A binding site that mixes acidic, basic and nonpolar groups poses a matching problem: any polar group a partner buries gives up water and needs something in return. Here the site belongs to an HD domain-containing protein from Dielma fastidiosa, and the binder is an antibody Fv. All structures and binding verdicts below come from computation, not experiment.

Target sequence: MNRYEEIKKIADRYYNGIENDENRALCFEHSQAVADCAKEIAEKENYNPELVQIAGYLHDCAQYLEHGHHHAFRSSVMARDMLVSSALFSTEEIHRIMNSIARHSDKDRVDGICDEILKNADLLAKKRCGDELSDAAMERIKNYL

Starting Fv: VH: EVQLQQSGPVLVKPGASVKISCKASGYTFTDGPMHWVRQSNGKSLEWIGRIRARDGVTSYKHNFKDKASLTVDKSSSTAYMELHSLTSEDSAVYYCARNLGKYWGQGTTLTVSS VL: QAVVTQESALTTSPGETVTLTCRSSTGEVTDDDDANWVQEKPDHLFTGLIAGTSSRVPGVPARFSGSLIGDKAALTITGAQTEDEAIYFCALDYIFEGVFGGGTKLTVL

Backbone model:
Amino acid sequence: MNRYEEIKKIADRYYNGIENDENRALCFEHSQAVADCAKEIAEKENYNPELVQIAGYLHDCAQYLEHGHHHAFRSSVMARDMLVSSALFSTEEIHRIMNSIARHSDKDRVDGICDEILKNADLLAKKRCGDELSDAAMERIKNYL
Amino acid sequence: EVQLQQSGPVLVKPGASVKISCKASGYTFTDGPMHWVRQSNGKSLEWIGRIRARDGVTSYKHNFKDKASLTVDKSSSTAYMELHSLTSEDSAVYYCARNLGKYWGQGTTLTVSS
Amino acid sequence: QAVVTQESALTTSPGETVTLTCRSSTGEVTDDDDANWVQEKPDHLFTGLIAGTSSRVPGVPARFSGSLIGDKAALTITGAQTEDEAIYFCALDYIFEGVFGGGTKLTVL
């Protein structure tokens, strides 16, 4: 059983409910791109990609599904509910994913390796999609370009 | 040096459509989106929308979704904004911006007069 | 819908430090909100100052700095000069839309 694919099925059910066609397309595009970049970065760093790949796919879910403030924290709570409902993860694994999602917006800090992989994956995905990054963001990801 | 050169001032009648151009130079056009903004006589700035130059994906402010259409021509490094069904309330100065805090075009004055 | 709020007017003197703020109605301004600062001088001349909350545009004087202070974005002018008299707009660049504040008229006397 591929736990990433199982979580993706659950998350996709919510993402398919986004009414605005453009927002729904951006949600799928960005979620997939960050998951792919997280796997790529994790493998380059000799880190097991599974949890960061899952974190990447879920990292902005509240921003697309709810709109509003504190989206990183709300996304971590929504991700927790998805992970719990799957019954595929330990409490420690769920907390690892939640913490990375909750911190992903704070690009000015250096946290644990899982957290940093997610931050860099988010930025790398944005750059590859044609979004502009700040100079500080470009510095963070220069070695993956 | 980054430059955004906009098309010249436009005078049109109500009901017309116009197309404003923004030619970019001094950077790789596909490295970031182009924003469009207007300033009316009330001095407020209104964000109209943005377009990712790489693939043409757009986002519009809700009240401009039926008013504006954004496109790009990657071969000429030019962004376009077409404005539809113009009224006197659309009279303003329109700007393109490579980044809302970085580089702005010189502005295009649009006057809609009967 | 998000509303971005700025001081309507501020007065300072040459050599003083002044801080302009930018607040979002949706809550705390964070690094992901990409706070931007642009200066408008007479004849509709717009000059970008700060992008990505704190990144000074090349050529902008070092007295201009951007930061997050509490739950707001801030533009600080350290050692204001008479030519800094202008209108300053904050813009937050959210994932689906940009939102401008109403602008702060800075008077330097």
């Amino acid at each position: 059983m591929n736990r990433y694919e199982e979580i993706k099925k659950i998350a996709d059910r919510y993402y398919n409910g986004i009414e605005n066609d453009e927002n729904r397309a951006l949600c799928f595009e960005h979620s997939q791109a960050v998951a792919d970049c997280a796997k790529e970065i994790a493998e380059k760093e000799n880190y097991n990609p599974e949890l960061v790949q899952i974190a990447g796919y879920l990292h902005d879910c509240a921003q697309y599904l709810e709109h509003g403030h504190h989206h990183a924290f709300r996304s971590s709570v929504m991700a927790r509910d998805m992970l719990v409902s799957s019954a595929l993860f330990s409490t420690e694994e769920i907390h690892r994913i939640m913490n990375s999602i909750a911190r992903h917006s704070d690009k000015d800090r250096v946290d644990g390796i899982c957290d940093e992989i997610l931050k860099n994956a988010d930025l790398l995905a944005k750059k590859r999609c044609g979004d502009e990054l700040s100079d500080a963001a470009m510095e963070r990801i220069k070695n993956y370009l | 040096e980054v430059q955004l050169q906009q098309s010249g001032p436009v005078l049109v009648k109500p009901g017309a459509s116009v197309k404003i151009s923004c030619k970019a130079s001094g950077y790789t056009f596909t490295d970031g989106p182009m924003h469009w903004v207007r300033q009316s006589n009330g001095k407020s700035l209104e964000w109209i929308g943005r377009i990712r130059a790489r693939d043409g994906v757009t986002s519009y402010k809700h009240n401009f979704k039926d008013k504006a259409s954004l496109t790009v021509d990657k071969s000429s490094s030019t962004a376009y904004m077409e404005l539809h069904s113009l009224t006197s309330e659309d009279s303003a100065v329109y700007y393109c911006a490579r980044n809302l805090g970085k580089y702005w075009g010189q502005g295009t004055t649009l006057t809609v007069s009967s | 819908q998000a509303v971005v709020t700025q001081e309507s007017a501020l007065t300072t003197s040459p050599g003083e430090t002044v801080t302009l703020t930018c607040r979002s109605s949706t809550g705390e301004v964070t690094d992901d909100d990409d706070a931007n600062w642009v200066q408008e001088k007479p004849d509709h001349l717009f000059t970008g100052l700060i992008a990505g909350t704190s990144s000074r545009v090349p050529g902008v004087p070092a007295r201009f700095s951007g930061s997050l202070i509490g739950d707001k974005a801030a533009l600080t002018i350290t050692g204001a000069q008479t030519e800094d008299e202008a209108i300053y707009f904050c813009a937050l660049d959210y994932i689906f839309e940009g939102v401008f504040g109403g602008g702060t008229k800075l008077t330097v006397l």

Each chain is numbered sequentially. Binder residues are labeled heavy-chain or light-chain; all others are the target's. Each trial is compared with the working design, the best so far.

## Trial 1

Three heavy-chain mutations come together: A to V at position 53, R to M at 54 and N to G at 99. The alanine has no steady contact, the arginine hydrogen-bonds to the K127 and R128 backbone, and the asparagine to E132. The variant scores far below the start and is dropped. No reliable pose emerges, perhaps because two hydrogen-bonding side chains vanish at once.

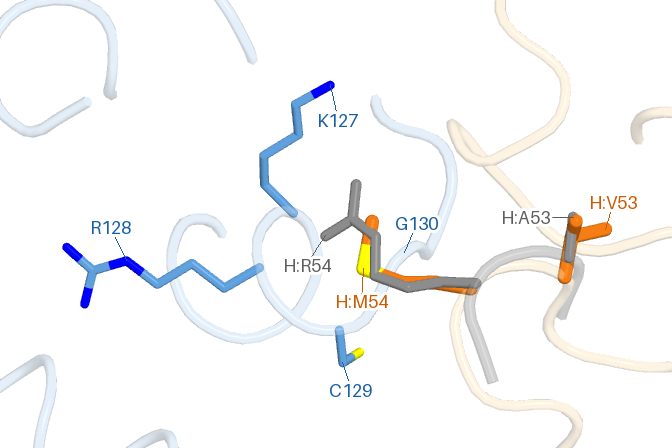
Heavy-chain R54M and A53V near target K127 to G130, with old side chains gray, new ones orange and target residues blue. Each close-up shows one of several predicted models, with close polar atoms joined by dashes; some don't hold up in repeat predictions, and the text doesn't count them.

## Trial 2

Heavy-chain G to Y at position 32 accompanies light-chain D to N at 31. The glycine grazes G130 to E132; the aspartate lies near D106 and D108. Predicted binding is stronger, and both mutations are kept. The tyrosine rests against E132, while the asparagine makes no steady contact. Added packing, relief of charge repulsion, or both may be responsible.

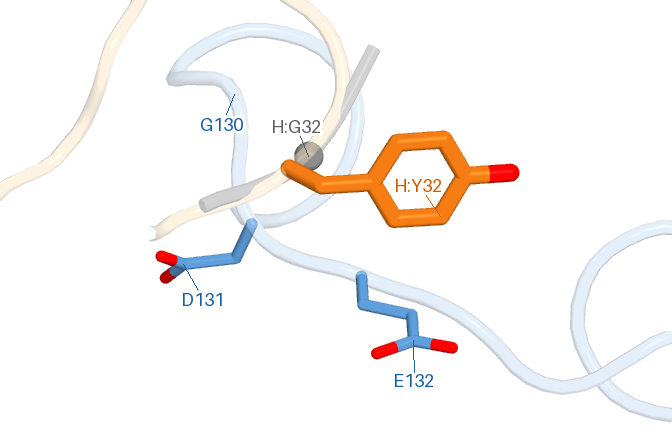
Heavy-chain G32Y beside target G130, D131 and E132.

## Trial 3

The heavy chain takes R to L at position 52 and N to D at 99. The arginine, in CDR-H2, forms a salt bridge with E29 and touches C129; the asparagine bonds to E132. Predicted binding is much weaker, with no dependable pose, so neither stays. Leucine cannot pair with E29, and aspartate probably repels E132.

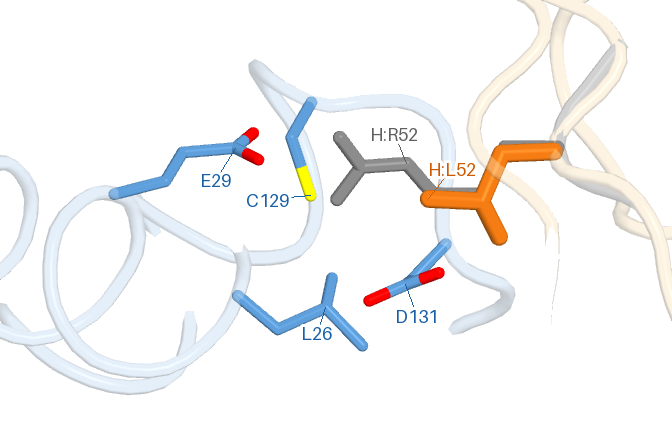
Heavy-chain R52L, overlaid on the earlier pose, near target L26, E29, C129 and D131.

## Trial 4

Heavy-chain Y to D at position 32 and R to G at 52 replace residues contacting E132 and E29, respectively. The pair is predicted to impair binding severely and is discarded. The pose becomes uncertain, plausibly because a positive charge leaves and a negative one arrives at an acidic surface.

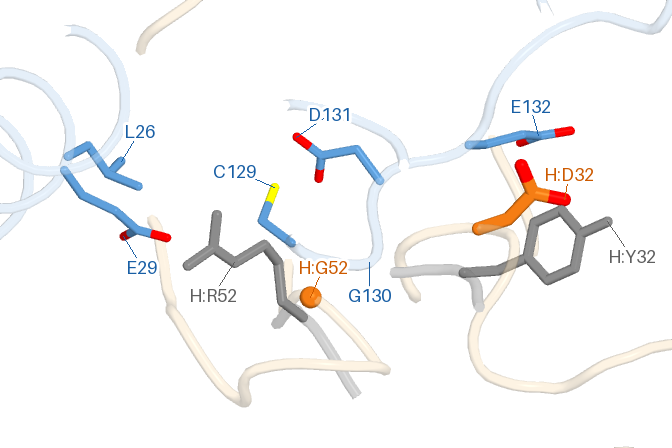
Heavy-chain R52G and Y32D, overlaid on the earlier pose, near target E29 and E132.

## Trial 5

Heavy-chain R to K at position 98 alters a salt-bridge partner of E132, and light-chain D to I at 32 replaces a hydrogen-bond partner of S105. The result is far inferior by the score and is set aside, without a convincing pose. Lysine keeps the charge but may lack arginine's geometry, while isoleucine's side chain cannot hydrogen-bond.

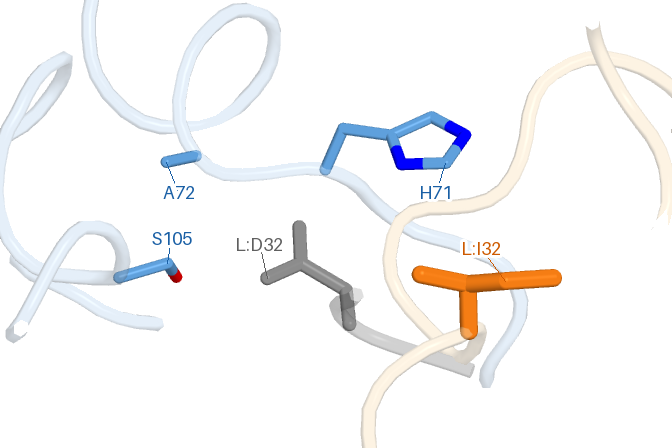
Light-chain D32I, overlaid on the earlier pose, near target H71, A72 and S105.

## Trial 6

The heavy-chain mutations are Y to K at position 32, which leans on E132, and V to I at 57, which brushes L26 and E29. This variant is predicted to bind far more weakly and is rejected. It finds no trustworthy pose, which the old contacts do not explain, since lysine might seem to suit E132.

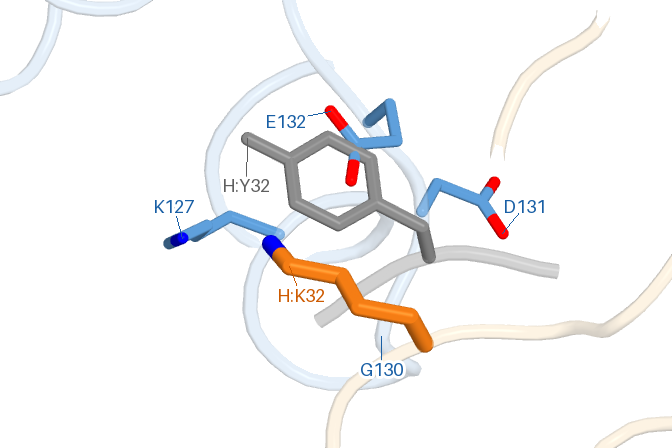
Heavy-chain Y32K near target K127, G130, D131 and E132.

## Trial 7

Heavy-chain R to K at position 52, the partner of E29, comes with light-chain D to P at 33, which has no steady contact. Together they score far below the working design, yield no settled pose and are dropped. Charge alone may not suffice opposite E29, or proline may distort CDR-L1.

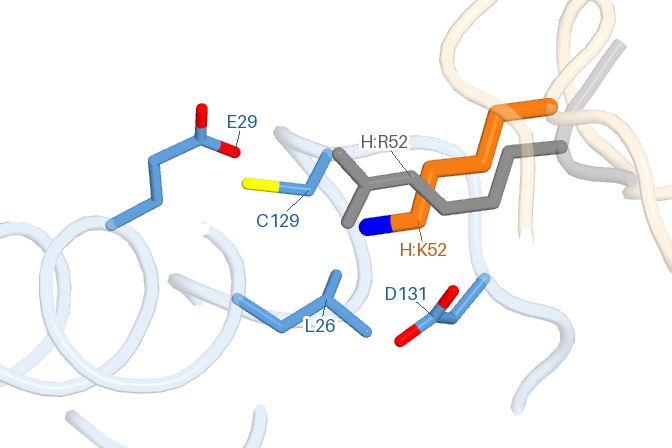
Heavy-chain R52K near target L26, E29, C129 and D131.

## Trial 8

Heavy-chain P to K at position 33 changes a residue lying against D131; light-chain G to A at 27 changes one with no steady contact. The variant is predicted to bind more tightly and becomes the working design.

The lysine forms a salt bridge with D131 and a backbone hydrogen bond with G130, while the alanine skims G68. The pose shifts: light-chain D32 pairs with K107, and heavy-chain D31 and R54 release K127. Giving D131 a countercharge is a plausible cause, though not isolated.

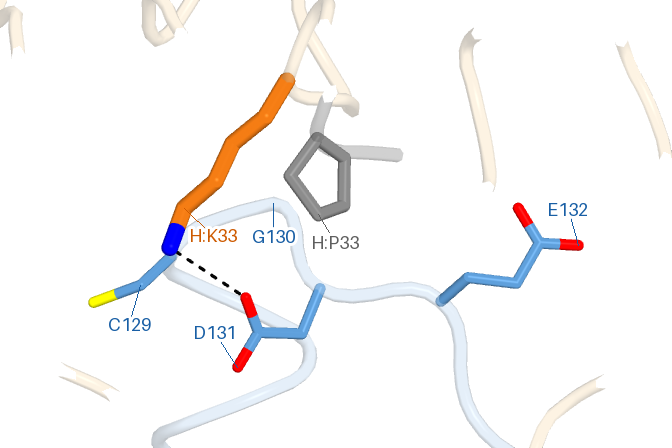
Heavy-chain P33K beside target C129 to E132.

## Trial 9

Heavy-chain Y to F at position 32, now only grazing K127, G130 and E132, joins light-chain E to T at 28, which contacts H70 and bonds to its backbone. Predicted binding is weaker, and neither is retained. Phenylalanine keeps the same faint contacts, but threonine trades H70 for a backbone bond to H69, and light-chain S55 loses D135. The histidine loop may prefer a carboxylate.

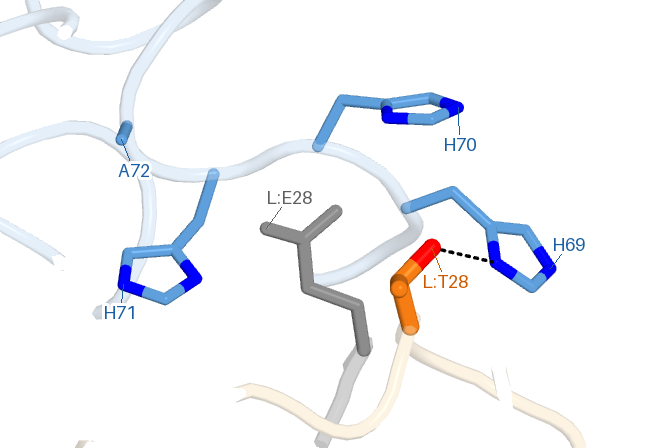
Light-chain E28T beside target H69, H70, H71 and A72.

## Trial 10

The light chain takes D to A at position 32 and I to L at 95. The aspartate pairs with K107 and bonds through its backbone to K126, but sits near D122; the isoleucine nestles against L26, H30 and Y64. The pair is predicted to improve binding and is carried forward. Alanine makes no steady contact, and leucine keeps the same neighbors. Less repulsion or a better nonpolar fit may outweigh the lost salt bridge.

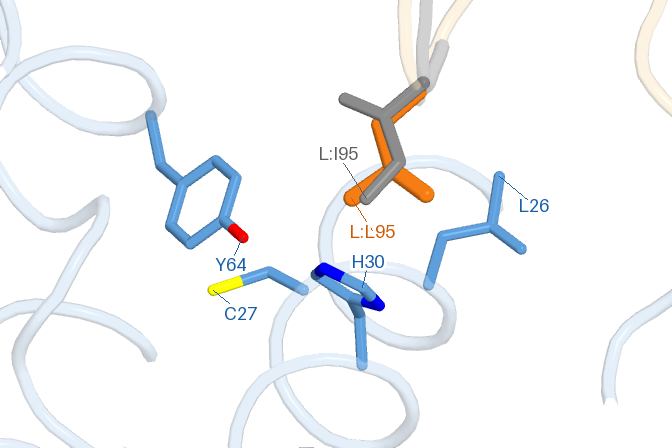
Light-chain I95L against target L26, C27, H30 and Y64.

## Trial 11

Heavy-chain D to L at position 31, which just reaches G130, accompanies heavy-chain R to F at 52, still paired with E29. Predicted binding is far weaker, no clear pose forms, and the variant is discarded. Every replacement of this arginine fares badly, suggesting that E29 favors its guanidinium group, although none is tested alone.

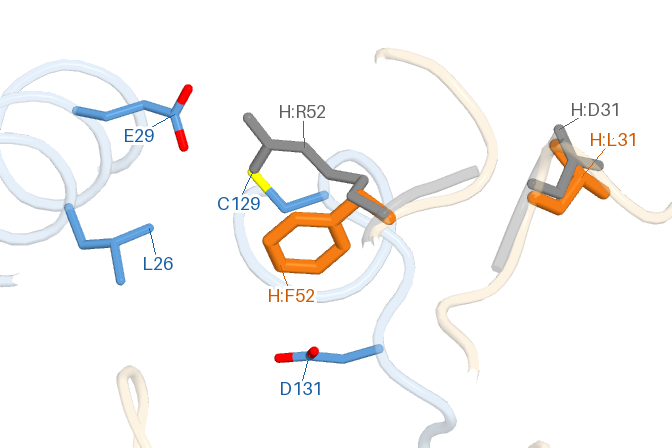
Heavy-chain R52F and D31L, overlaid on the earlier pose, near target L26, E29, C129 and D131.

## Trial 12

Heavy-chain T to V at position 58, marginally touching E22, comes with light-chain F to G at 96, whose ring sits against N23, L26, C27 and Y64. The variant scores far below the working design and is abandoned. Valine has no steady contact, glycine scarcely reaches L26, and light-chain L95 loses L26 and H30. The ring probably anchors CDR-L3 on these helices.

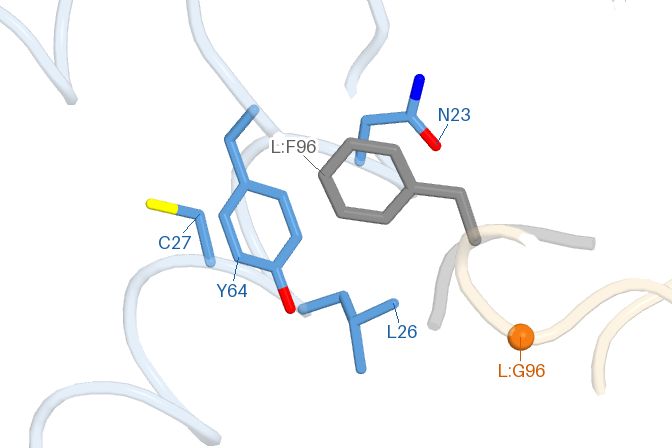
Light-chain F96G facing target N23, L26, C27 and Y64.

## Trial 13

Heavy-chain K to R at position 33, which engages G130 and D131, joins light-chain F to Q at 96, on the patch around L26 and Y64. They are predicted to impair binding greatly and are dropped. With no credible pose, either could be responsible: arginine is bulkier, and glutamine is a polar substitute for a ring.

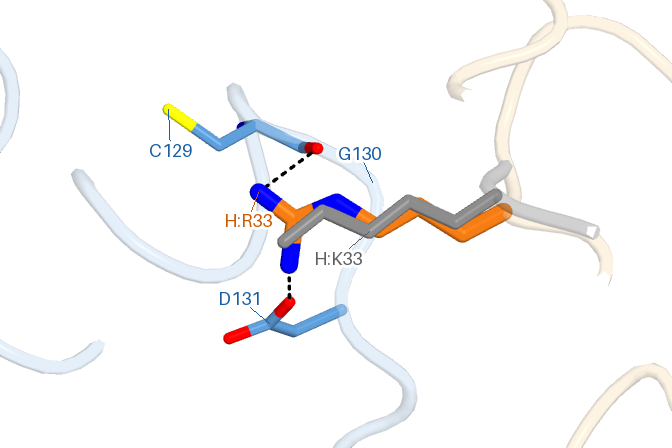
Heavy-chain K33R near target C129, G130 and D131.

## Trial 14

Heavy-chain K to R at position 102 alters another salt-bridge partner of E132. Light-chain E to D at 28 and V to T at 57 change residues that currently lack steady contacts. The result is superior by the score, and all three are kept.

Arginine retains the bridge and adds packing against E132. Aspartate touches H69 and hydrogen-bonds to H71 and the H70 and H71 backbone; threonine stays out of contact. The shorter carboxylate appears to fit this loop well, though the arginine may share the credit.

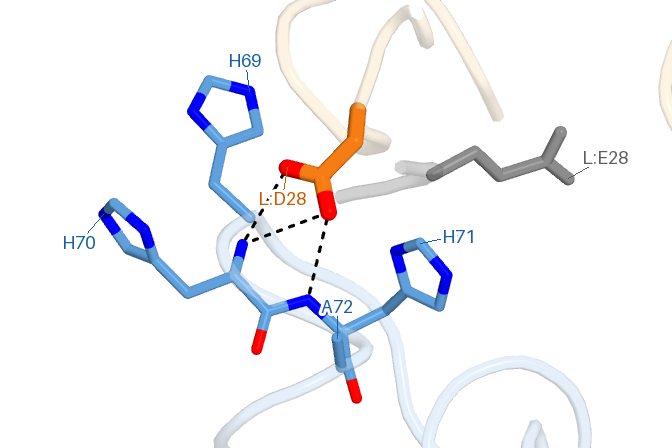
Light-chain E28D beside target H69 to A72, with the old binder overlaid on the new pose.

## Trial 15

The light-chain mutations are N to Q at position 31 and A to G at 51. The asparagine now hydrogen-bonds to D106, D108 and the K107 backbone; the framework alanine touches E132. The variant is predicted to bind more weakly and is not adopted. Glutamine only brushes S105, D108 and S134, and glycine loses E132. The longer amide may overshoot its partners.

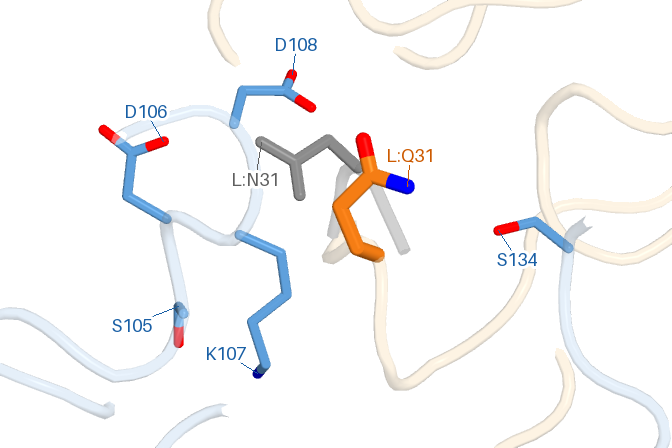
Light-chain N31Q near target S105 to D108 and S134.

## Trial 16

Heavy-chain Y to Q at position 32, at the fringe of K127, G130 and E132, accompanies light-chain F to W at 96, against N23, L26, C27 and Y64. Predicted binding is much weaker, and the working design stands. Glutamine makes only faint contacts, tryptophan loses L26 and C27, and light-chain N31 releases D106. The larger ring may not seat as deeply.

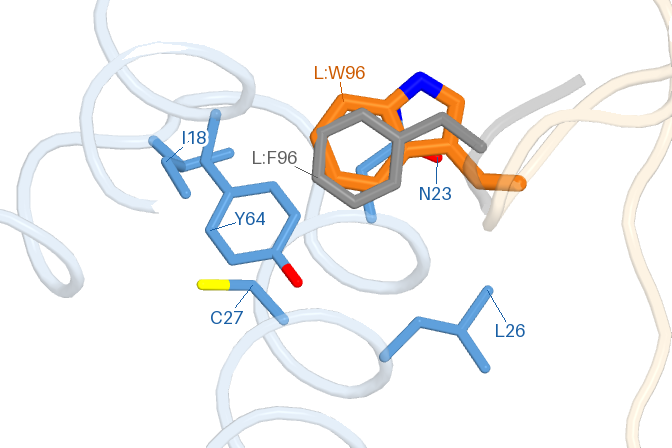
Light-chain F96W near target I18, N23, L26, C27 and Y64.

## What the predictions favor

The best design comes from trial 14, combining its mutations with those of trials 2, 8 and 10. It has a confidently modeled interface and is predicted to bind far more tightly than the start.

Final Fv: VH: EVQLQQSGPVLVKPGASVKISCKASGYTFTDYKMHWVRQSNGKSLEWIGRIRARDGVTSYKHNFKDKASLTVDKSSSTAYMELHSLTSEDSAVYYCARNLGRYWGQGTTLTVSS VL: QAVVTQESALTTSPGETVTLTCRSSTADVTNADDANWVQEKPDHLFTGLIAGTSSRTPGVPARFSGSLIGDKAALTITGAQTEDEAIYFCALDYLFEGVFGGGTKLTVL

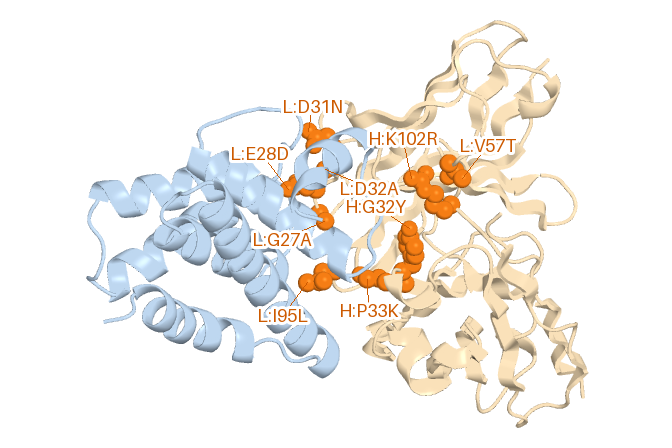
The final complex, with the target pale blue, the binder pale orange and side chains that differ from the start as orange spheres.

Since mutations always come in groups, individual preferences remain inferences. The predictions favor positive heavy-chain side chains opposite the target's carboxylates: R52 for E29, K33 for D131, and R98 and R102 for E132. At heavy-chain position 32, tyrosine is the favored residue among those tried, despite its slight contacts.

On the light chain, they favor L95 and F96 against the patch around L26 and Y64, a short carboxylate at 28 for the H69 to H71 loop, and a short neutral amide at 31 for D106 and D108.

They argue against replacing heavy-chain R52, shrinking or enlarging the ring at light-chain 96, and adding acids beside the target's acids. Even swaps that preserve charge or polarity deserve caution, because length and shape appear to matter too.